# Reading the interface between a minibinder and an Fe-S oxidoreductase

The surface this binder covers is a largely hydrophobic, helical stretch of an Fe-S oxidoreductase from Isosphaeraceae. Tryptophans lie at both ends, with proline, alanine, leucine and isoleucine between them, and one end also offers a tyrosine and an arginine. The binder is a helical protein of 75 residues that lays its first and third helices along this stretch.

Target sequence: MGARPRGRSRGHREPDRRRGPHTAGPGARPGPGADRGRGRRFARRVACYAWASPTTSLGLLAGLLTLASGGGARVRRGALEFHGGFSRWFGGRCGFEAMTLGHVILGRSAFMLDVLRDHEQAHVRQVERWGPAFIPAYLIASYLAWRRGGHYYLDNWFERDARRAAGEDRR

Starting binder: MSELEKAERKFIEYSLKLIEAMSEGASAEELEELFDKMAKYFDKFVELSGDSIPAEFAKIIFYSLKAMYLAKKAQ

Here is the predicted structure of the unmutated complex.
């Protein structure tokens, strides 16, 4: 269901992920643009984590509850994924299979986290962009979708964006 | 057109402006002004809407932004 292999082609001169795959560490000799790009990406990552930290803190609290209740955790693509335990109970009560809170993703099971990772990672990127404002922005998007005669969840811009990123877009 | 529709539009407008200003590190005075305008049109929209689903939605949006604003102000 989730994202399919990206193809990872080296045949085109696209500037994405240049030089990353076979760099053993910082000791590799990148070009000036690549070095500046590495510094810029690190600074961006730090800023993204700081910007999302209030929402991530809520996710971490839920994650601690998940570990305390017999659930598990793992790291995937810069986010902490929690499953089982509290996360299973909470998802059952609230009707979700996975939920993103900053850089934390809560899932009812490890299997569903694997299935939904591309979708939830889109929410991680949204939170990195919107920071603490993600929650009110999401609510405004739901309201506007509902006011236009649509579904507050399915037609919410953030959910449409996440489905598009995961290859689930029906439009 | 209608006062209800205008209040709704203004509430959403200032909600988005407040979000943008907070993300850009606007001054405490600018944030307070935007919050006060958002609150003004929130109050008007809820008053004109009465007990309605749009009013309940607006309350959820408003109080989430108020929590953010107060947290930002405490810094």
């Amino acid at each position: 269901m989730g994202a399919r292999p990206r193809g990872r082609s080296r045949g085109h001169r696209e500037p994405d992920r240049r030089r990353g795959p076979h760099t053993a560490g910082p000791g590799a000799r990148p070009g000036p643009g690549a070095d500046r790009g590495r510094g810029r990406r690190f600074a961006r990552r730090v800023a993204c984590y700081a910007w999302a930290s209030p929402t991530t803190s809520l996710g971490l609290l839920a994650g601690l509850l998940t570990l305390a209740s017999g659930g598990g955790a793992r790291v995937r693509r810069g986010a902490l994924e929690f499953h089982g335990g509290f996360s299973r109970w909470f998802g059952g009560r609230c009707g979700f299979e996975a939920m993103t809170l900053g850089h934390v993703i809560l899932g009812r099971s490890a299997f569903m986290l694997d299935v939904l990772r591309d979708h939830e990672q889109a929410h991680v990127r949204q939170v990195e962009r919107w920071g603490p404002a993600f929650i009110p922005a999401y609510l405004i998007a739901s309201y506007l979708a509902w006011r236009r005669g649509g579904h507050y969840y399915l037609d919410n811009w953030f959910e449409r964006d996440a489905r598009r990123a995961a290859g689930e877009d029906r439009r | 057109m209608s006062e209800l529709e205008k209040a709704e539009r203004k509430f959403i407008e200032y909600s988005l402006k407040l979000i943008e200003a907070m993300s850009e590190g606007a001054s405490a005075e600018e944030l307070e002004e935007l919050f006060d305008k958002m609150a003004k049109y929130f109050d008007k929209f809820v008053e004109l809407s009465g007990d309605s689903i749009p009013a309940e939605f607006a309350k959820i949006i408003f109080y989430s932004l108020k929590a953010m604003y107060l947290a930002k102000k405490a810094q």

The structures and the effects of the mutations are all computed, and none has been measured. Each variant is built on the best design so far, called the current lead, and compared with it. Mutations always refer to the binder.

## The tyrosine and arginine end, and the binder's periphery

The first variant combines E8Y and I53F. In the starting design, binder Glu8 on helix 1 lies against target Tyr143, hydrogen bonds to it and forms a salt bridge with target Arg147. Binder Ile53, on helix 3, rests on target Trp146. Computed binding drops sharply, and the starting design remains the lead. The variant cannot be placed reliably on the target, so its contacts are unknown. Losing the salt bridge and crowding the interface with aromatic rings are both plausible causes, but neither mutation can be blamed individually.

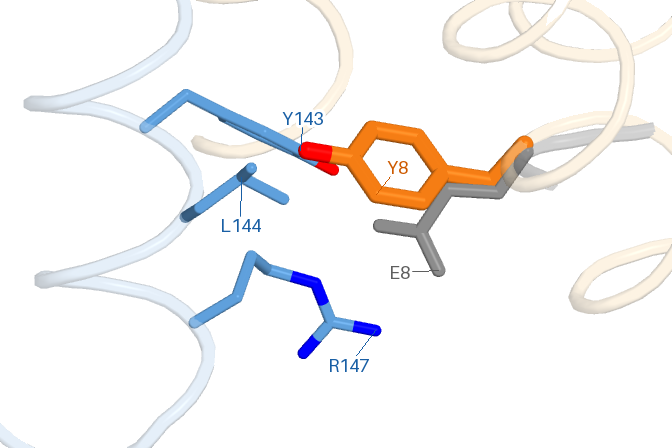
E8Y laid onto the earlier design's pose near target Tyr143, Leu144 and Arg147, with the old side chain in gray, the new one in orange and target residues in blue. Each close-up shows one of several predicted models, with close polar atoms joined by dashes; the text follows the consensus of the predictions, so the two can differ.

K72A shortens a lysine near the end of binder helix 3 that has no consistent contact with the target. The modelled interaction gets stronger, and this variant becomes the current lead. Ala72 makes no lasting contact at this stage either, so the contacts do not explain the gain. Alanine's preference for helices, or the removal of a positive charge near an arginine-rich target, might contribute.

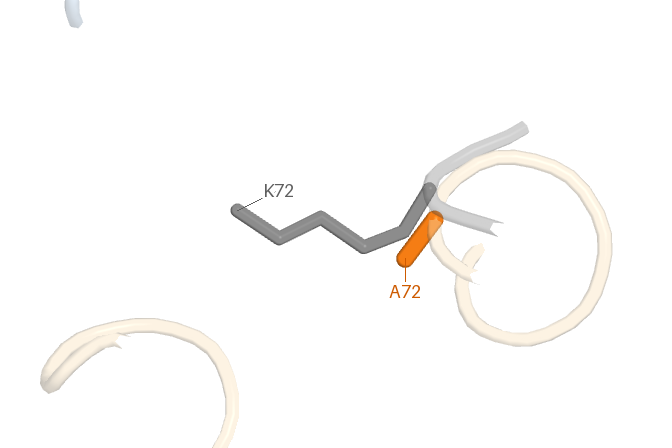
K72A on the binder, with no target residue close enough to be drawn.

Next comes I53P, which replaces the branched side chain resting on target Trp146 with a compact ring. The calculation favors it, and it is carried forward. Binder Pro53 still touches Trp146, while its neighbor Pro54 gains a contact with target Arg147. Proline is often comfortable at the beginning of a helix, and removing the bulkier isoleucine may let this end of helix 3 settle closer to the target.

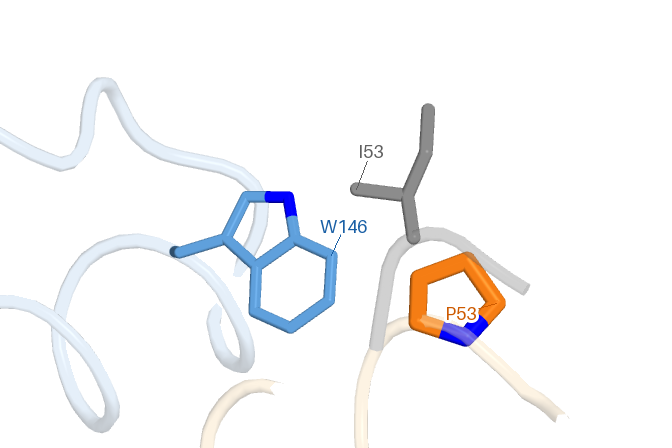
I53P beside target Trp146.

E3A removes a negative charge near the start of binder helix 1, where the glutamate does not regularly meet the target. Predicted binding is essentially unchanged, so the lead keeps Glu3. The alanine is no more engaged than the glutamate, as one would expect outside the interface.

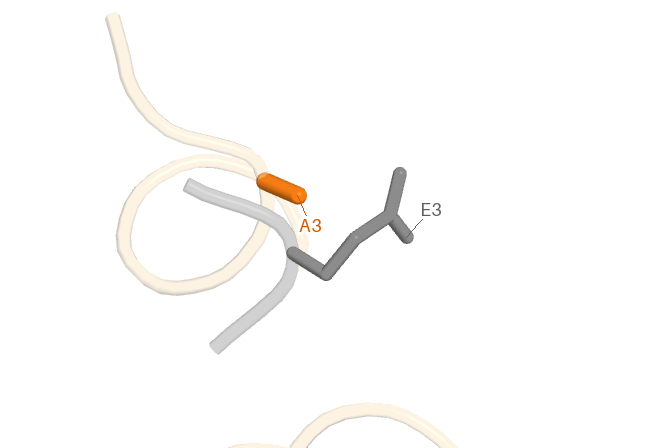
E3A on the binder, with no target residue near enough to show.

With P54V, a branched hydrophobic residue replaces the binder proline that touches target Tyr143, Trp146 and Arg147. The calculation has no clear preference, and proline stays. Valine reaches the same target residues, which suggests that a similarly sized nonpolar group can stand in for the ring.

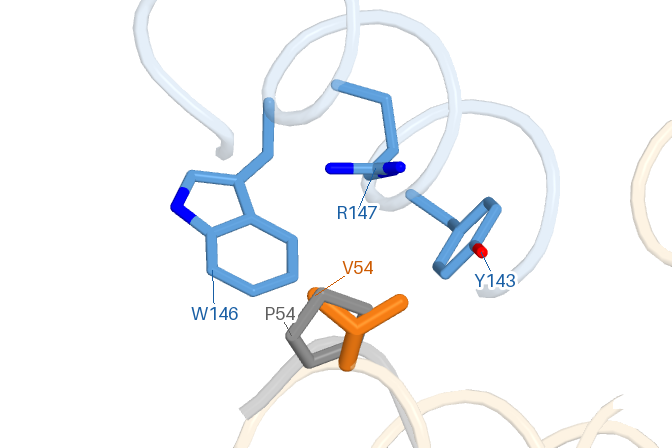
P54V among target Tyr143, Trp146 and Arg147.

## The tryptophans at either end

Another variant pairs S23M on binder helix 1 with L31Q on helix 2. In the current lead, neither Ser23 nor Leu31 holds a stable contact with the target. Together the mutations are predicted to strengthen binding, and both enter the lead. Met23 reaches target Trp51, Trp130 and Ala133, while Gln31 stays off the interface. Nearby, binder Ile19 picks up target Ala133, and binder Met22 picks up Pro132 and Ala133, although binder Phe57 loses target Leu139. A long, flexible methionine fits well against aromatic rings, making it a plausible source of the gain, but its effect is not separated from that of L31Q.

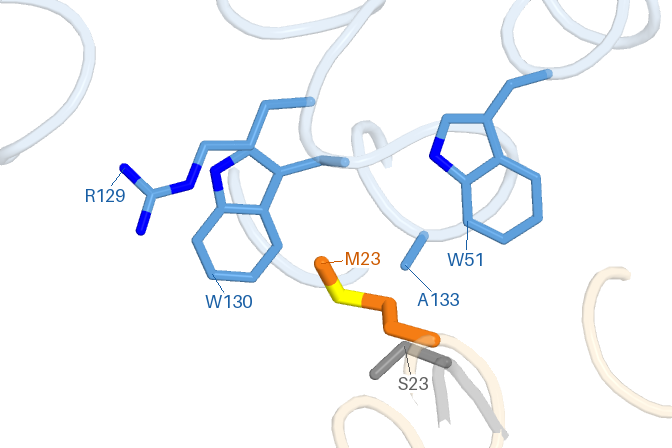
S23M with target Trp51, Arg129, Trp130 and Ala133.

Back at the opposite end, P53D puts a short acidic side chain in place of the binder proline touching target Trp146. Computed binding holds about level, and the lead retains Pro53. Aspartate also meets Trp146, though binder Pro54 loses target Tyr143. Since such different chemistry serves about equally well, the earlier gain here may owe more to removing isoleucine than to anything unique to proline.

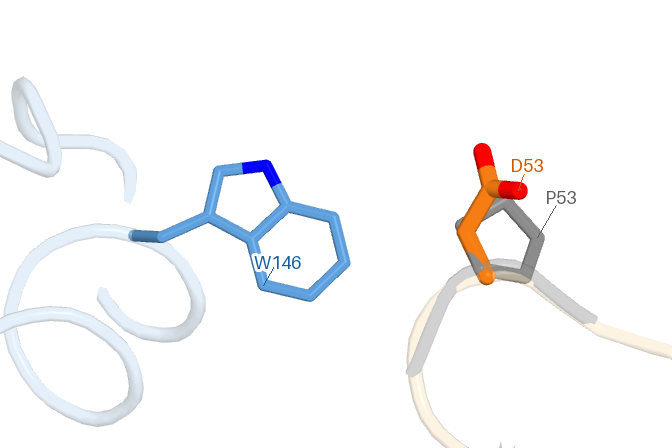
P53D next to target Trp146.

I19F and M22A together enlarge one helix 1 side chain and trim another. Binder Ile19 sits among target Trp130, Ala133, Pro136 and Ala137, and binder Met22 touches target Trp51, Pro132 and Ala133. The pair is strongly disfavored by the calculation and is dropped. No trustworthy bound arrangement emerges, so any explanation is tentative. The small target alanines probably allow a close approach that leaves little room for a phenyl ring, while Ala22 would give up nonpolar surface. Either change, or both, could be responsible.

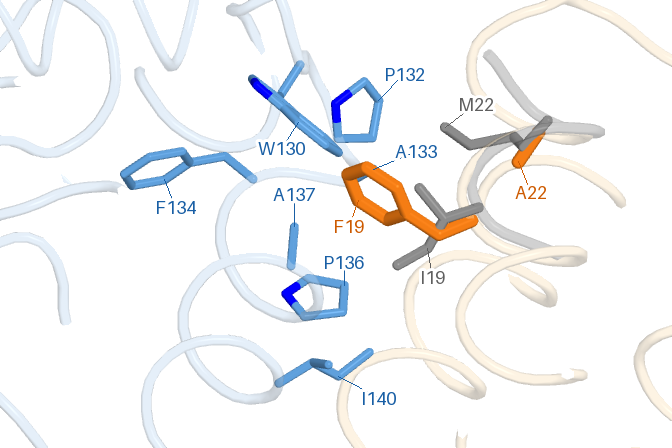
I19F and M22A laid onto the earlier design's pose, with target residues including Trp130, Pro132, Ala133, Pro136 and Ala137.

## Helix 3 along the hydrophobic face

A58I adds bulk where the binder's alanine only grazes target Tyr143. The modelled interaction is about as strong as before, and the mutation is not kept. Ile58 does make fuller contact with Tyr143, but binder Pro54 loses both Tyr143 and Arg147. The new packing may simply be offset by what is lost a helical turn away.

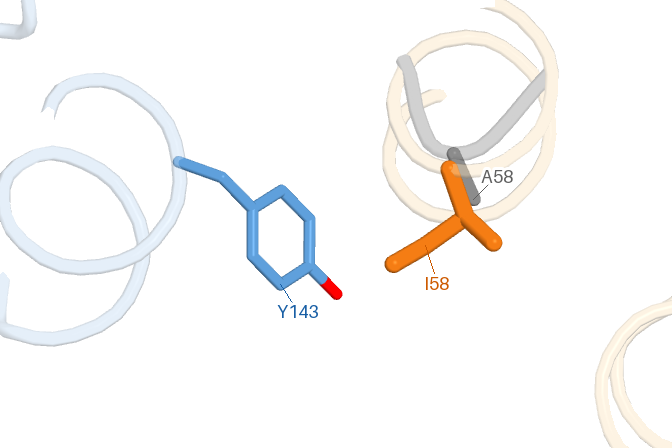
A58I beside target Tyr143.

Binder Phe57 lies against target Ser142, Tyr143 and Trp146, and F57Q swaps its ring for a polar amide. Expected affinity hardly moves, leaving the lead as it is. Glutamine keeps only the contact with Tyr143. The ring's wider reach apparently adds little, a reminder that a well-connected residue is not necessarily an essential one.

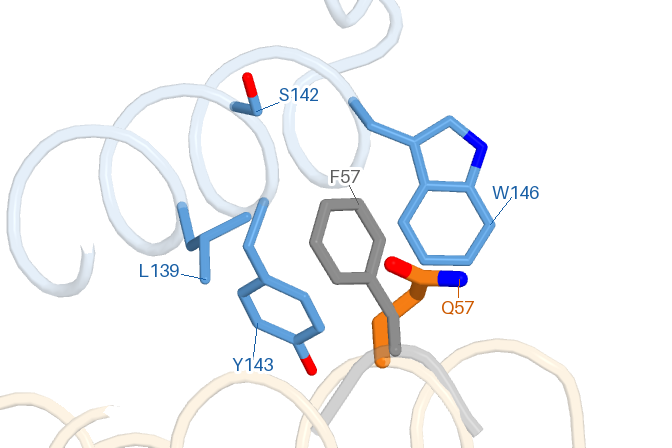
F57Q with target Leu139, Ser142, Tyr143 and Trp146.

Farther along the helix, L65A cuts back a binder leucine that rests on target Pro136. This makes no appreciable difference to computed binding, and Leu65 is retained. Alanine only brushes the proline, so the leucine's contact seems to contribute little.

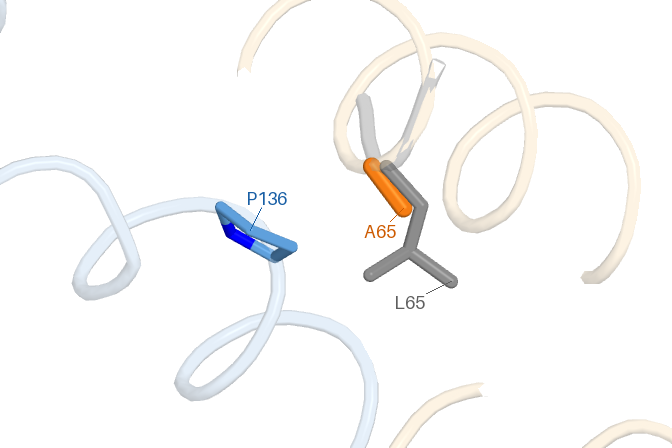
L65A near target Pro136.

P54S tries a small polar residue at the binder proline that meets target Tyr143, Trp146 and Arg147. The calculation rates the variant about even with the current lead, which keeps its proline. Serine touches only Trp146. Taken with the valine result, this suggests that the position needs neither a ring nor its contacts with Tyr143 and Arg147.

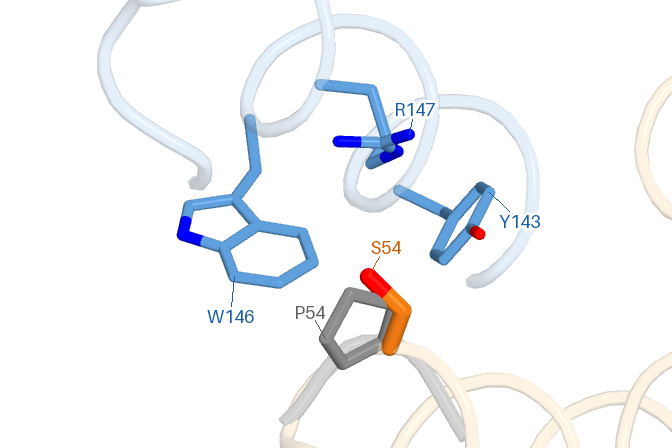
P54S with target Tyr143, Trp146 and Arg147.

I61L changes the branching of a binder side chain in the middle of the interface, where isoleucine contacts target Leu139, Ile140 and Tyr143. It is predicted to weaken binding greatly, and Ile61 stays. The variant's placement on the target is too uncertain to yield contacts. Leucine and isoleucine are nearly alike in size and hydrophobicity, so shape is the likely issue: moving the branch one carbon farther from the backbone may spoil a close fit.

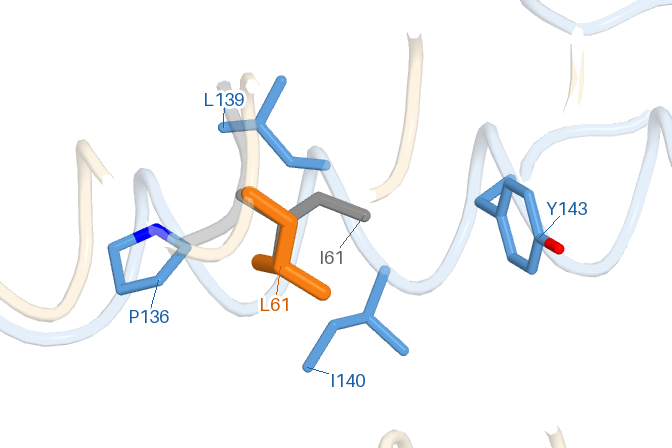
I61L laid onto the earlier design's pose among target Pro136, Leu139, Ile140 and Tyr143.

P53A returns to the binder proline beside target Trp146, leaving just a methyl side chain. Computed binding stays much the same, and so Pro53 remains in the lead. Alanine preserves the Trp146 contact. Proline, aspartate and alanine all perform similarly, consistent with a position that prefers something less bulky than isoleucine and is otherwise undemanding.

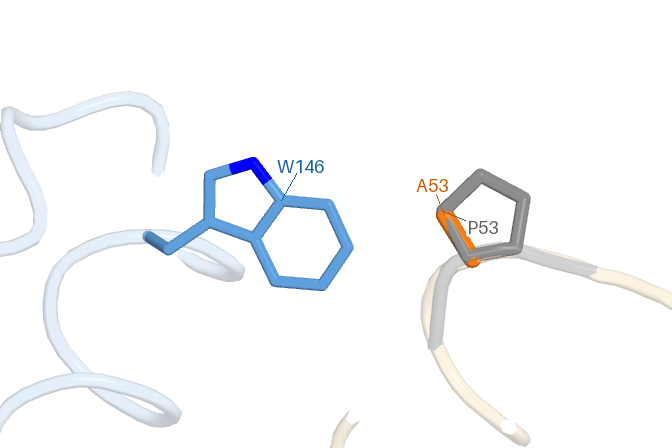
P53A beside target Trp146.

## Around the target's Pro136

S64R replaces a small binder serine touching target Pro136 with a long, positively charged side chain. The modelled interaction gets weaker, and the lead keeps serine. Arg64 spreads over target Ile135, Pro136 and Leu139, and binder Ile12 gains target Ile140. However, binder Ile19 loses target Ala133 and Ala137, and binder Met22 loses target Pro132. Arginine may lever part of helix 1 away while bringing a charge to a nonpolar patch that cannot compensate for it.

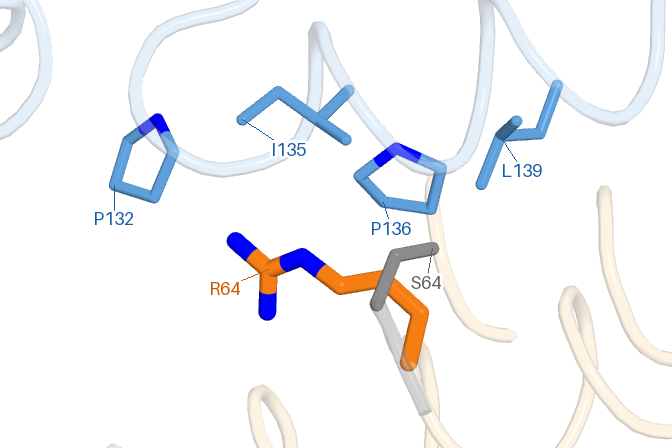
S64R with target Pro132, Ile135, Pro136 and Leu139.

At the neighboring binder position, L65Y puts an aromatic ring where leucine meets target Pro136. This mutation is expected to enhance affinity and joins the lead. Tyr65 still contacts Pro136, and the differences appear elsewhere. Binder Met68 gains the target's Pro54 and Thr55, and binder Ala71 also reaches target Pro54. In exchange, binder Met23 loses target Trp51 and Ala133, and Met68 loses Ala133 too. Since alanine at position 65 is about as good as leucine, the tyrosine may act by shifting the binder, bringing the end of helix 3 onto another part of the target.

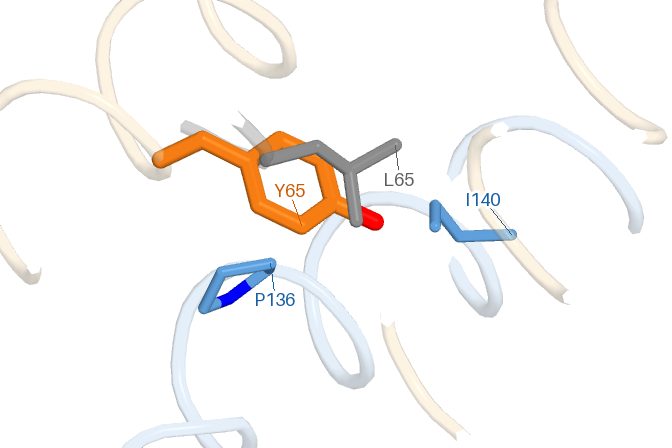
L65Y near target Pro136 and Ile140.

## The polar contact on helix 1

E8D keeps the negative charge but removes a methylene from binder Glu8, which lies along target Tyr143, hydrogen bonds to it and pairs with target Arg147. Computed binding goes down steeply, and glutamate is retained. The prediction does not settle on a dependable complex, so the aspartate's contacts cannot be read. Its shorter side chain may be unable to reach both partners. That would also fit the earlier variant containing E8Y, which lacks the carboxylate altogether.

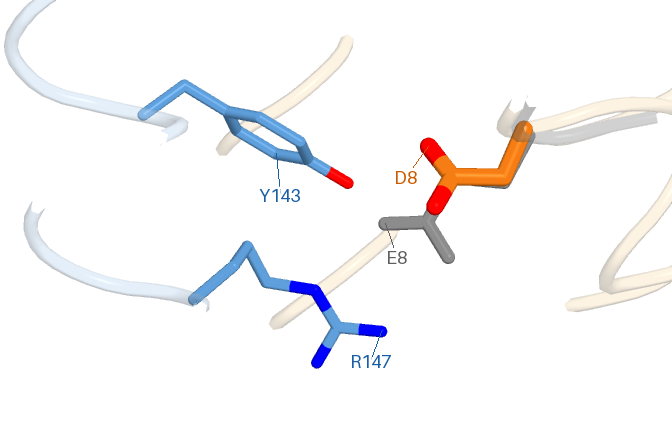
E8D laid onto the earlier design's pose beside target Tyr143 and Arg147.

## The interface as a whole

The best design overall carries S23M, L31Q, I53P, L65Y and K72A. Its predicted binding is far stronger than that of the starting design, and its interface is modelled with confidence.

Final binder: MSELEKAERKFIEYSLKLIEAMMEGASAEEQEELFDKMAKYFDKFVELSGDSPPAEFAKIIFYSYKAMYLAAKAQ

Here the binder's C-terminal end engages a second segment of the target. Binder Ala71 touches target Pro54 and Leu58, binder Ala72 now meets target Pro54, and binder Gln75 hydrogen bonds to target Ser53 and Ser57.

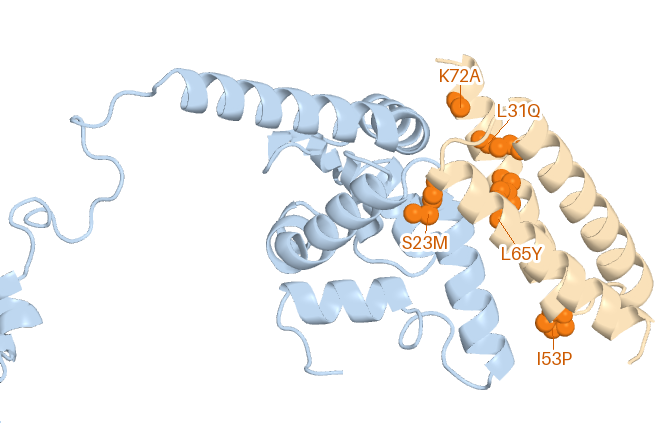
The whole final complex, with the target in pale blue, the binder in pale orange and side chains that differ from the start as orange spheres.

For this target, the predictions favor a closely fitted hydrophobic center with a polar anchor beside it. The clearest requirements are isoleucine at binder position 61, against target Leu139, Ile140 and Tyr143, and glutamate at position 8, reaching target Tyr143 and Arg147. Toward target Trp130 and Ala133, they favor the nonpolar binder residues Ile19, Met22 and Met23, although that evidence comes from paired mutations. Over target Pro136, they prefer a small residue at binder position 64 and tyrosine at 65. A compact residue suits binder position 53 and alanine suits 72, while positions 3, 54, 57 and 58 tolerate the substitutions tried.

The predictions argue against shortening the acid at position 8, changing the branching at 61, placing a long charged side chain at 64, or enlarging 19 while trimming 22.